# A nanobody against RecO: substitutions at the interface

## The starting design and how it sits

The starting design is a 118-residue nanobody (VHH) directed at the DNA repair protein RecO from Pseudomonadota. All structures and effects described here come from a structural model, so they are plausible predictions that no measurement has checked.

RecO sequence: MQHSLGYILRTRPYSDANVIVDLFSKQAGRITCMARPAKLRGKVQKGHLQPFRILQVELQGRGEMLRLSQTDERFRHRIPVANLLYGLYLNELILRLIPQNTSLDAMYRYYQDALQLLVESDEPMLVAMRFELALMDGLGHTLNLWNDDHNGSELIAGQRYLYSAGSGVLPYDANQPQPAGVLVSSDLLIAMREPAEMTMSDLQQQRQFLDKFWLQLVSKPFNSRKLLSF

Starting nanobody: QVQLQESGGGLVQAGGSLRLSCAASGYIFPFNIMGWYRQAPGKEREFVAAITFFGGQYYADSVKGRFTISRDNAKNTVYLQMNSLKPEDTAVYYCAAPGLGRGRFDYWGQGTQVTVSS

Co-folded model of the target and the binder:
């Protein structure tokens, strides 16, 4: 029997009475469990199985799929309708990129903070991209804004570099064989040092870089991303 | 609101060491850099060092090998260990954290004076 704080990322039907629940737990990271909602007060209520709420949960079982035996709502992010799809995008990023039963302690905090920013933000894509950059770093794909990762040389303005997962920011030479990666301008990397000064063009290039980077890590594009303009 | 508070400055002889601290409140630390800048009298503010939440570290060439940036995530605090200090390191040192972007101000502390005597 386990007690944890967490968020519902997604529910999926399993049978007439059961649903599969994907949780993002503070203590256990991303986990999948079974629930039988629509119980009496003090049990798993159907209304608690919604995203963007901090729930205290009780989990039961071992070696098999865990069962969600109790939920208690502790807090609710009141994300306006205009920003809901951005919240769902964050959920899909976690579902697709963080392995089950893997704790990224800081990502729970960043997710919570990102959801709260979505409550008030009139630029929700900026919130999403900040979360994506944090997720890149947390997964070990740190984006070096100052030096290449080949020999530590300072980035040269007006140049193209190759960002390769596992290797970082590499010098780019179109005439040489190179690993898989995403081309990125050093001008973008330099601009990212001071986000307040980034132009709309810089932000669009950052969005494009992130889209291409994620596509190299996942087998299919994100469903929720397709619904977002930027 | 985000607030940044520096501490640890002072007077030190050349070759000495100081450790600066910057405590942050109300700020989230995604990929965006939290860092140290400095400004000597009559000069422009310049980059010193930066650190990401997951520990990526960046340094200006003038301080590489002498300064070390670090962080304590539990305290939301960033540190700058400054060793082998030189008179040219004399400046007001500012802690900075970027805003969300596009028309939002970046956040700066009030600064802490570091003076290195010859």
């Amino acid at each position: 029997m386990q007690h944890s704080l967490g968020y519902i990322l997604r529910t999926r039907p399993y049978s007439d009475a059961n649903v599969i629940v994907d949780l993002f737990s503070k203590q256990a990271g991303r986990i999948t469990c079974m629930a039988r909602p629509a119980k009496l007060r003090g049990k798993v209520q159907k209304g608690h199985l919604q995203p963007f709420r901090i729930l205290q949960v009780e989990l039961q079982g071992r070696g098999e799929m865990l069962r969600l035996s109790q939920t208690d709502e502790r807090f609710r992010h009141r994300i306006p309708v205009a920003n809901l799809l951005y919240g769902l995008y964050l959920n899909e990023l976690i579902l697709r990129l963080i392995p089950q039963n893997t704790s990224l302690d800081a990502m729970y905090r960043y997710y919570q903070d990102a959801l709260q920013l979505l409550v008030e933000s009139d630029e929700p894509m900026l919130v999403a991209m900040r979360f994506e950059l944090a997720l890149m770093d947390g997964l070990g794909h740190t984006l070096n804004l100052w030096n290449d990762d080949h020999n530590g040389s300072e980035l040269i303005a007006g140049q193209r570099y190759l960002y390769s997962a596992g290797s970082g920011v590499l010098p780019y030479d179109a005439n040489q064989p190179q690993p898989a990666g995403v081309l990125v301008s050093s001008d973008l990397l330099i601009a990212m040092r001071e986000p307040a000064e980034m132009t709309m063009s810089d932000l669009q290039q950052q969005r494009q870089f992130l889209d291409k980077f994620w596509l190299q890590l996942v087998s299919k594009p994100f469903n929720s991303r397709k619904l977002l303009s930027f | 609101q985000v607030q940044l508070q520096e501490s640890g400055g002072g007077l030190v002889q050349a070759g000495g060491s100081l450790r600066l601290s910057c405590a942050a409140s109300g700020y989230i630390f995604p990929f965006n850099i939290m860092g140290w800048y400095r400004q000597a009298p009559g000069k422009e503010r310049e980059f010193v060092a930066a650190i990401t939440f997951f520990g990526g570290q960046y340094y200006a060439d003038s301080v590489k090998g002498r300064f070390t940036i670090s962080r304590d995530n539990a305290k939301n605090t960033v540190y700058l260990q400054m060793n082998s200090l030189k008179p040219e390191d004399t400046a007001v040192y500012y802690c900075a954290a970027p805003g969300l972007g596009r028309g939002r101000f970046d956040y700066w502390g009030q600064g802490t004076q570091v003076t290195v005597s010859s």

Numbering is sequential along each chain, and every substitution is in the nanobody. In CDR1, Ile28 rests on RecO Leu117, while Phe29 and Pro30 lie against RecO Tyr110. In CDR2, Thr52 hydrogen-bonds to RecO Asp137, Phe53 and Phe54 gather around RecO Ala106, and Tyr58 joins framework Phe47 at RecO Trp146. CDR3 stretches between RecO Leu126, Arg130, Pro195 and Leu203.

Each design is compared with the parent sequence, meaning the best one so far.

## CDR3 between RecO Leu126 and Ala196

Binding to RecO is examined for Gly103→Thr, and the predicted result is a large loss relative to the parent sequence. Gly103 only grazes RecO Ala196, and the variant cannot be placed reliably. The loop may need glycine's small size or backbone freedom, both of which a β-branched threonine takes away.

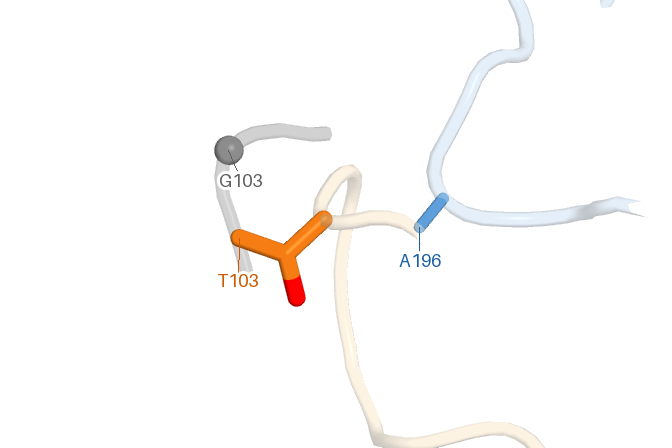
Gly103→Thr beside RecO Ala196, with the old side chain in gray, the new one in orange and target residues in blue. These views use one predicted model apiece and draw its polar contacts as dashes; some don't hold up in repeat predictions, and the text doesn't count them.

Per the model, Asp106→Arg probably impairs recognition of RecO severely. Asp106 lies against RecO Ala196, and arginine puts a much longer side chain of opposite charge there. The resulting pose is too uncertain to show which property matters.

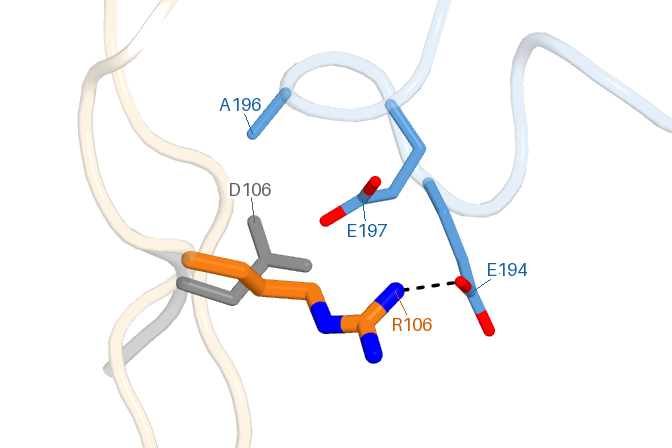
Asp106→Arg with RecO Glu194, Ala196 and Glu197.

Variant Leu100→Tyr is annotated as strongly affinity-lowering in the prediction. Leu100 nestles against RecO Leu126, Val127 and Arg130, and no dependable pose emerges with tyrosine. A rigid ring with a polar tip may suit this largely aliphatic patch poorly.

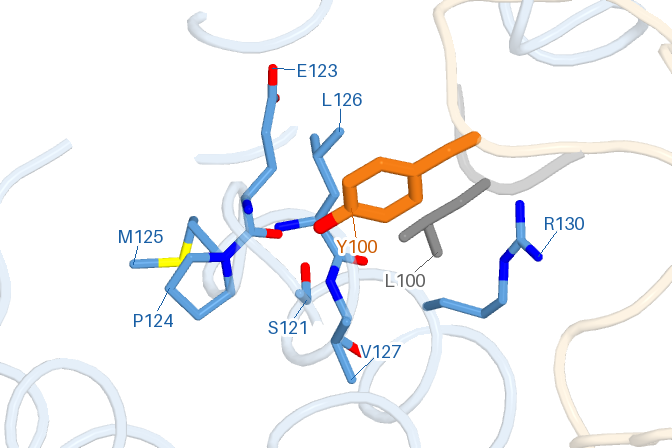
Leu100→Tyr, laid onto the parent's pose, with RecO Leu126, Val127 and Arg130.

The Pro98→Ser variant shows much poorer predicted binding. Pro98 sits against RecO Pro195, whereas the serine variant has no well-defined placement. Serine offers less nonpolar surface and frees a backbone that proline restrains, and either could contribute.

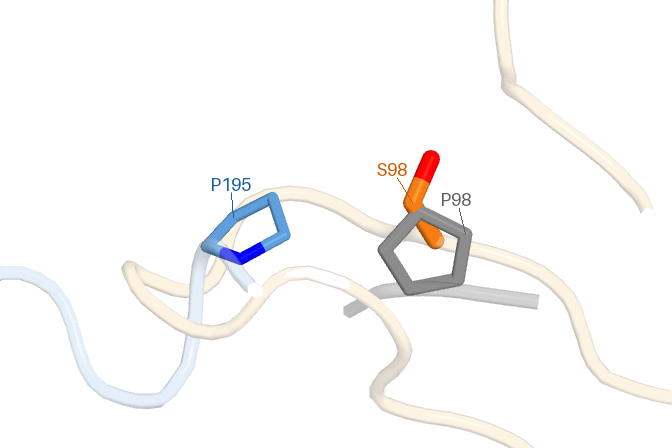
Pro98→Ser, laid onto the parent's pose, beside RecO Pro195.

## CDR1 at RecO Leu117

Carrying Ile28→Tyr and Ile33→Gly, the modelled complex appears far less stable than that of the parent sequence. Ile28 contacts RecO Leu117, and Ile33 brushes RecO Leu145 and Trp146. One substitution adds aromatic bulk and the other removes a side chain, but the pose is unreliable and their effects cannot be separated.

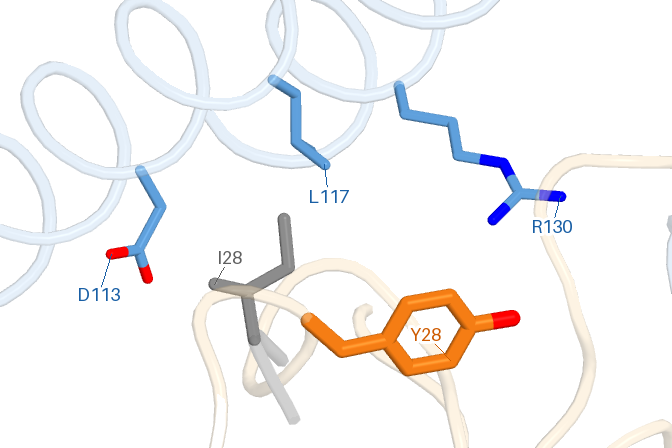
Ile28→Tyr with RecO Asp113, Leu117 and Arg130.

Following Ile28→Leu alone, RecO is expected to be bound worse than by the parent sequence. The model again settles on no trustworthy pose. Leucine matches isoleucine in size and hydrophobicity, so the position of the branch may matter, either against RecO Leu117 or for the shape of CDR1.

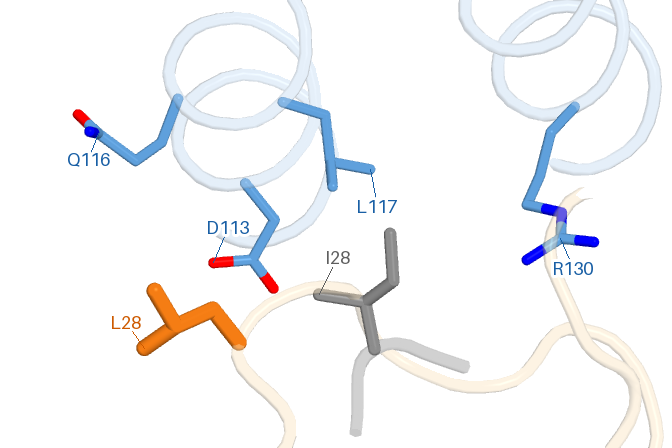
Ile28→Leu, laid onto the parent's pose, with RecO Asp113, Gln116, Leu117 and Arg130.

## The middle of CDR3

For Gly101→Arg, the computed result is a loss of binding relative to the parent sequence. Gly101 lightly touches RecO Leu126, Pro195 and Ala196, and where the arginine goes is uncertain. A long side chain may be hard to accommodate without reshaping the loop.

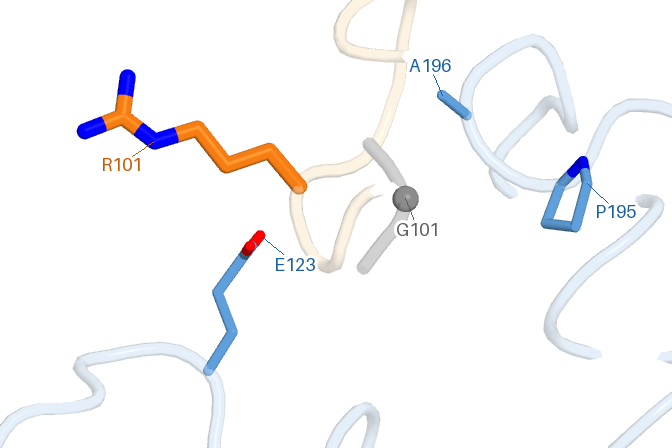
Gly101→Arg with RecO Glu123, Pro195 and Ala196.

## CDR1 and CDR2 at RecO Tyr110 and Trp146

Per the model, Pro30→Val together with Tyr58→Phe probably enhances recognition of RecO greatly. Pro30 lies on RecO Tyr110, whereas Val30 only skims RecO Arg130. Phe58 keeps the tyrosine's contacts with RecO Asn144 and Trp146 and adds Thr142.

Elsewhere, nanobody Phe29 reaches RecO Phe131 and nanobody Asn32 gains a hydrogen bond to RecO Tyr110, while Leu100 draws away from RecO Leu126 and Val127. Removing the proline may let CDR1 settle differently, and removing the hydroxyl may ease packing of the ring at 58. Neither substitution is tested alone, so the gain belongs to the pair. This design becomes the parent sequence.

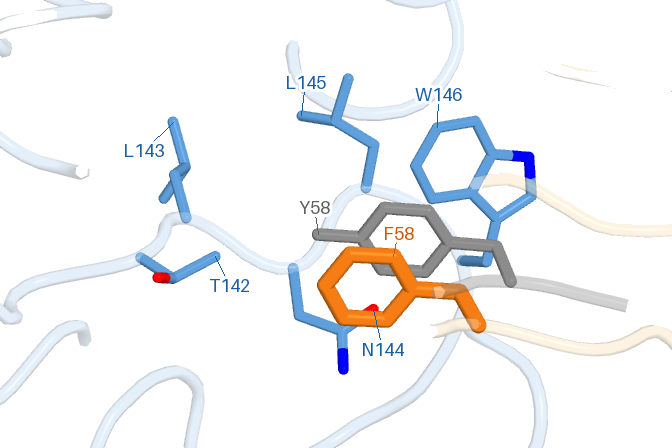
Tyr58→Phe with RecO Thr142, Asn144 and Trp146.

## CDR3 and CDR1 around RecO Arg130 and Glu194

On the new parent sequence, Gly103→Thr is annotated as sharply lowering predicted affinity. Gly103 still makes only a glancing contact with RecO Ala196, and the variant still lacks a credible pose. The repeat suggests a requirement of the loop itself.

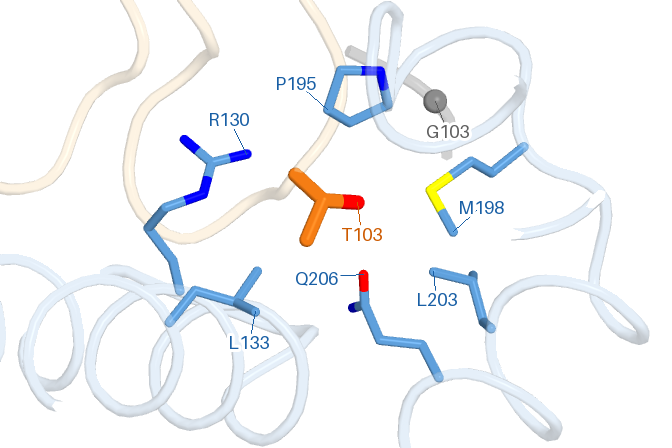
Gly103→Thr, laid onto the parent's pose, with RecO Arg130, Leu133, Pro195 and Leu203.

The Asp106→Arg variant of this parent shows essentially unchanged predicted binding. Asp106 now lies against RecO Glu194, a like charge. Arginine forms a salt bridge with that glutamate and a hydrogen bond to the backbone of RecO Arg193, while nanobody Asn32 and Phe54 pick up RecO Arg130 and Ala134, respectively.

These contacts look favorable, yet they bring no clear gain and do not explain why the same substitution is so costly in the starting design. The parent keeps Asp106.

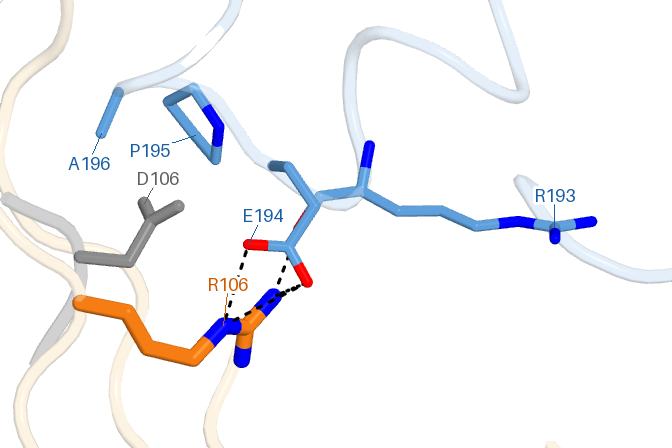
Asp106→Arg with RecO Arg193, Glu194, Pro195 and Ala196.

Carrying Leu100→Tyr, the modelled complex appears much less stable than that of the parent sequence. Leu100 here leans on RecO Arg130, while tyrosine lies against RecO Leu117 and Val127 instead. The ring finds hydrophobic partners, but its poor showing on both parents suggests that its size or shape is unsuitable.

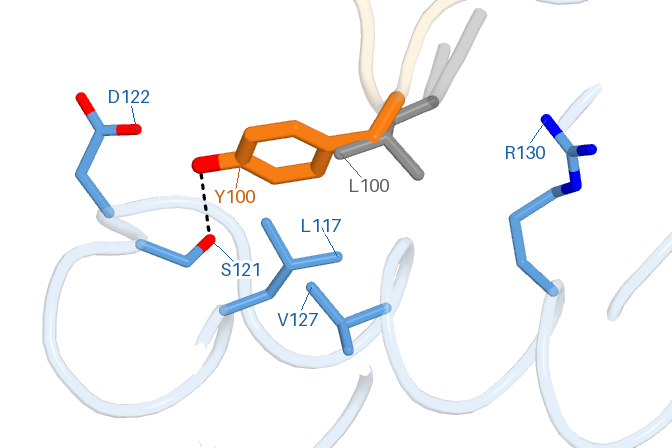
Leu100→Tyr with RecO Leu117, Val127 and Arg130.

Following Phe29→Pro and Arg102→Thr, RecO is predicted to be bound far worse than by the parent sequence. Phe29 is surrounded by RecO Tyr110, Asp113, Ala114, Leu117, Val127, Arg130 and Phe131, and its backbone hydrogen-bonds to Asp113. Arg102 lies along RecO Met200 and Leu203.

The variant has no reliable pose. Proline lacks both the aromatic ring and a backbone NH, and threonine lacks arginine's reach, so either substitution could be responsible.

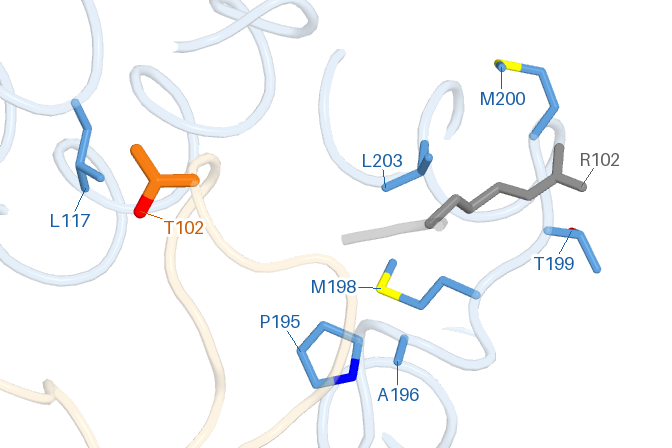
Arg102→Thr, laid onto the parent's pose, with RecO Thr199, Met200 and Leu203.

Binding is next examined for Leu100→Ile, and the predicted result is a gain over the parent sequence. Leucine's contact with RecO Arg130 gives way to light touches on RecO Leu126, Val127 and Arg130, which hardly explain the improvement. Taken with the tyrosine designs, the result suggests that a compact aliphatic shape matters more than extensive contact. Ile100 is carried forward.

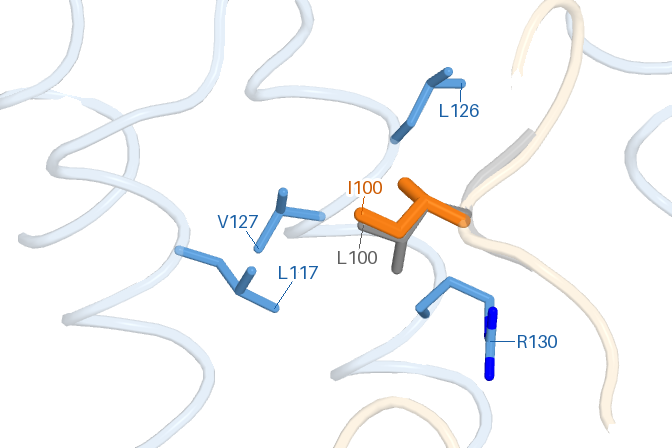
Leu100→Ile with RecO Leu117, Leu126, Val127 and Arg130.

Per the model, Gly101→Leu probably causes a major drop in recognition of RecO. Glycine grazes RecO Leu126, Pro195 and Ala196, whereas leucine grazes RecO Ser121, Glu123 and Ala196. CDR1 also loses contacts: Ile28 with RecO Tyr110, Phe29 with RecO Asp113, and Asn32 with RecO Ala134. Since charged and nonpolar replacements both fare badly, glycine's size or flexibility is likely what counts.

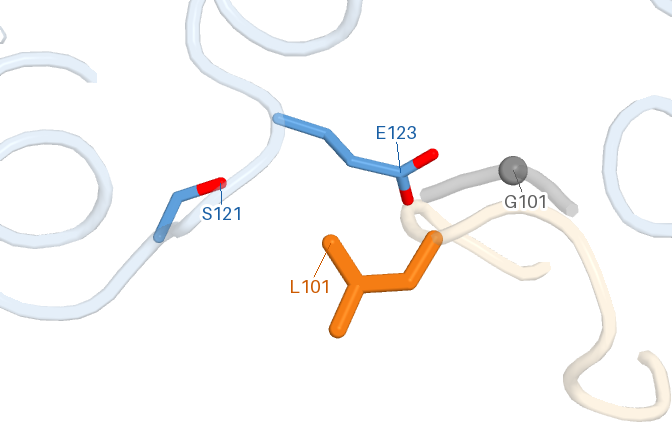
Gly101→Leu near RecO Ser121 and Glu123, with the parent laid onto the variant's pose.

The variant combining Gly103→Thr and Asp106→Arg is annotated as lowering computed affinity by a wide margin. Thr103, like glycine, just reaches RecO Ala196. Asp106 in this parent contacts RecO Glu194 and Ala196 and hydrogen-bonds to the latter's backbone. Arg106 bonds to the backbone of RecO Arg193 instead, with no salt bridge.

Nanobody Arg102 loses its backbone hydrogen bond to RecO Pro195 and its contact with Thr199, and nanobody Tyr27 leaves RecO Asp113. The loss fits the earlier Thr103 designs, although Arg106 may contribute.

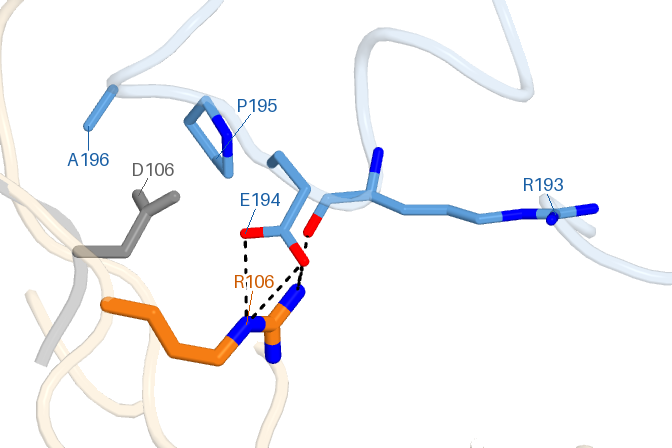
Asp106→Arg, in the double variant, with RecO Arg193, Glu194, Pro195 and Ala196.

## CDR2 at RecO Ala106 and Asp137

The Phe53→Leu variant shows better predicted binding. Leucine keeps the phenylalanine's contacts with RecO Ala106 and Tyr110 and adds a backbone hydrogen bond to RecO Asp137. Nanobody Phe29 gains a backbone hydrogen bond to RecO Tyr110 while losing its packing against Asp113. The smaller side chain may let CDR2 sit closer and still cover the nonpolar surface. Leu53 is kept.

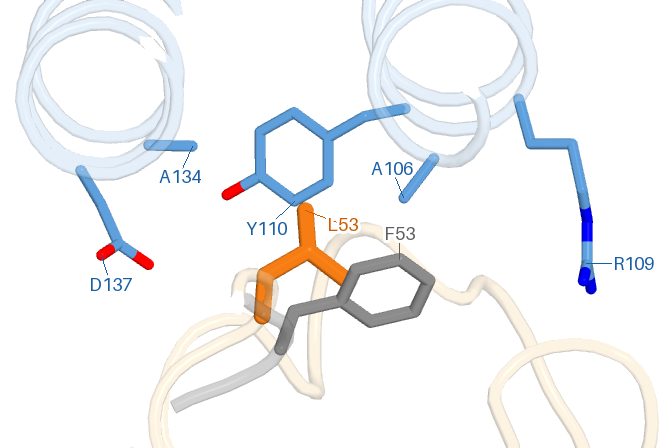
Phe53→Leu with RecO Ala106, Tyr110 and Asp137.

## The resulting complex

The best design overall carries Pro30→Val, Phe53→Leu, Tyr58→Phe and Leu100→Ile. It is predicted to bind far better than the starting design, and its interface is modelled with confidence.

Final nanobody: QVQLQESGGGLVQAGGSLRLSCAASGYIFVFNIMGWYRQAPGKEREFVAAITLFGGQFYADSVKGRFTISRDNAKNTVYLQMNSLKPEDTAVYYCAAPGIGRGRFDYWGQGTQVTVSS

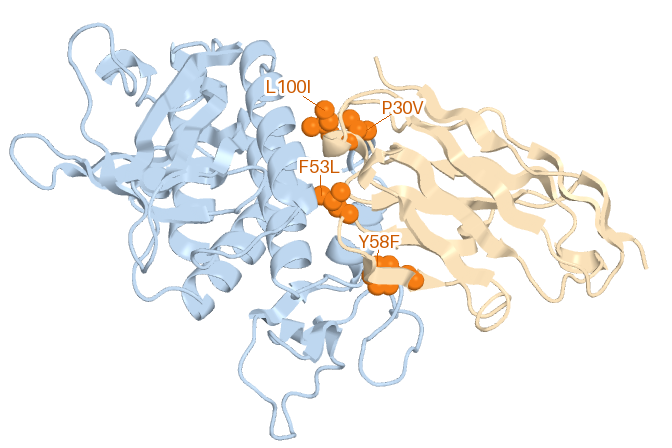
The whole final complex, with RecO in pale blue, the nanobody in pale orange and side chains that differ from the start as orange spheres.

## What RecO wants from a binder

The predictions favor nonpolar side chains against RecO's helices, supported by backbone hydrogen bonds. In CDR1, aromatic Phe29 sits among RecO Tyr110, Leu117, Val127 and Phe131, with Ile28 preferred to leucine beside it. In CDR2, Leu53 and Phe54 cover RecO Ala106 and join Thr52 in hydrogen-bonding to RecO Asp137. Nanobody Phe47, Ala50 and Phe58 meet RecO Trp146, and Val30 and Phe58 are supported as a pair.

In CDR3, the predictions favor Pro98 against RecO Pro195, a compact aliphatic Ile100, and glycine at 101 and 103, despite the slight contacts of those last three. Nanobody Arg102 reaches RecO Leu203 and Arg104 forms a salt bridge with RecO Asp122, though neither is tested alone.

The model disfavors tyrosine at 100, serine at 98, added bulk at either glycine, and the pairs Ile28→Tyr with Ile33→Gly and Phe29→Pro with Arg102→Thr. Arginine at 106 is neutral at best, even with a salt bridge. Overall, the predicted gains come from modest changes in shape among largely nonpolar side chains, with the CDR3 glycines left in place.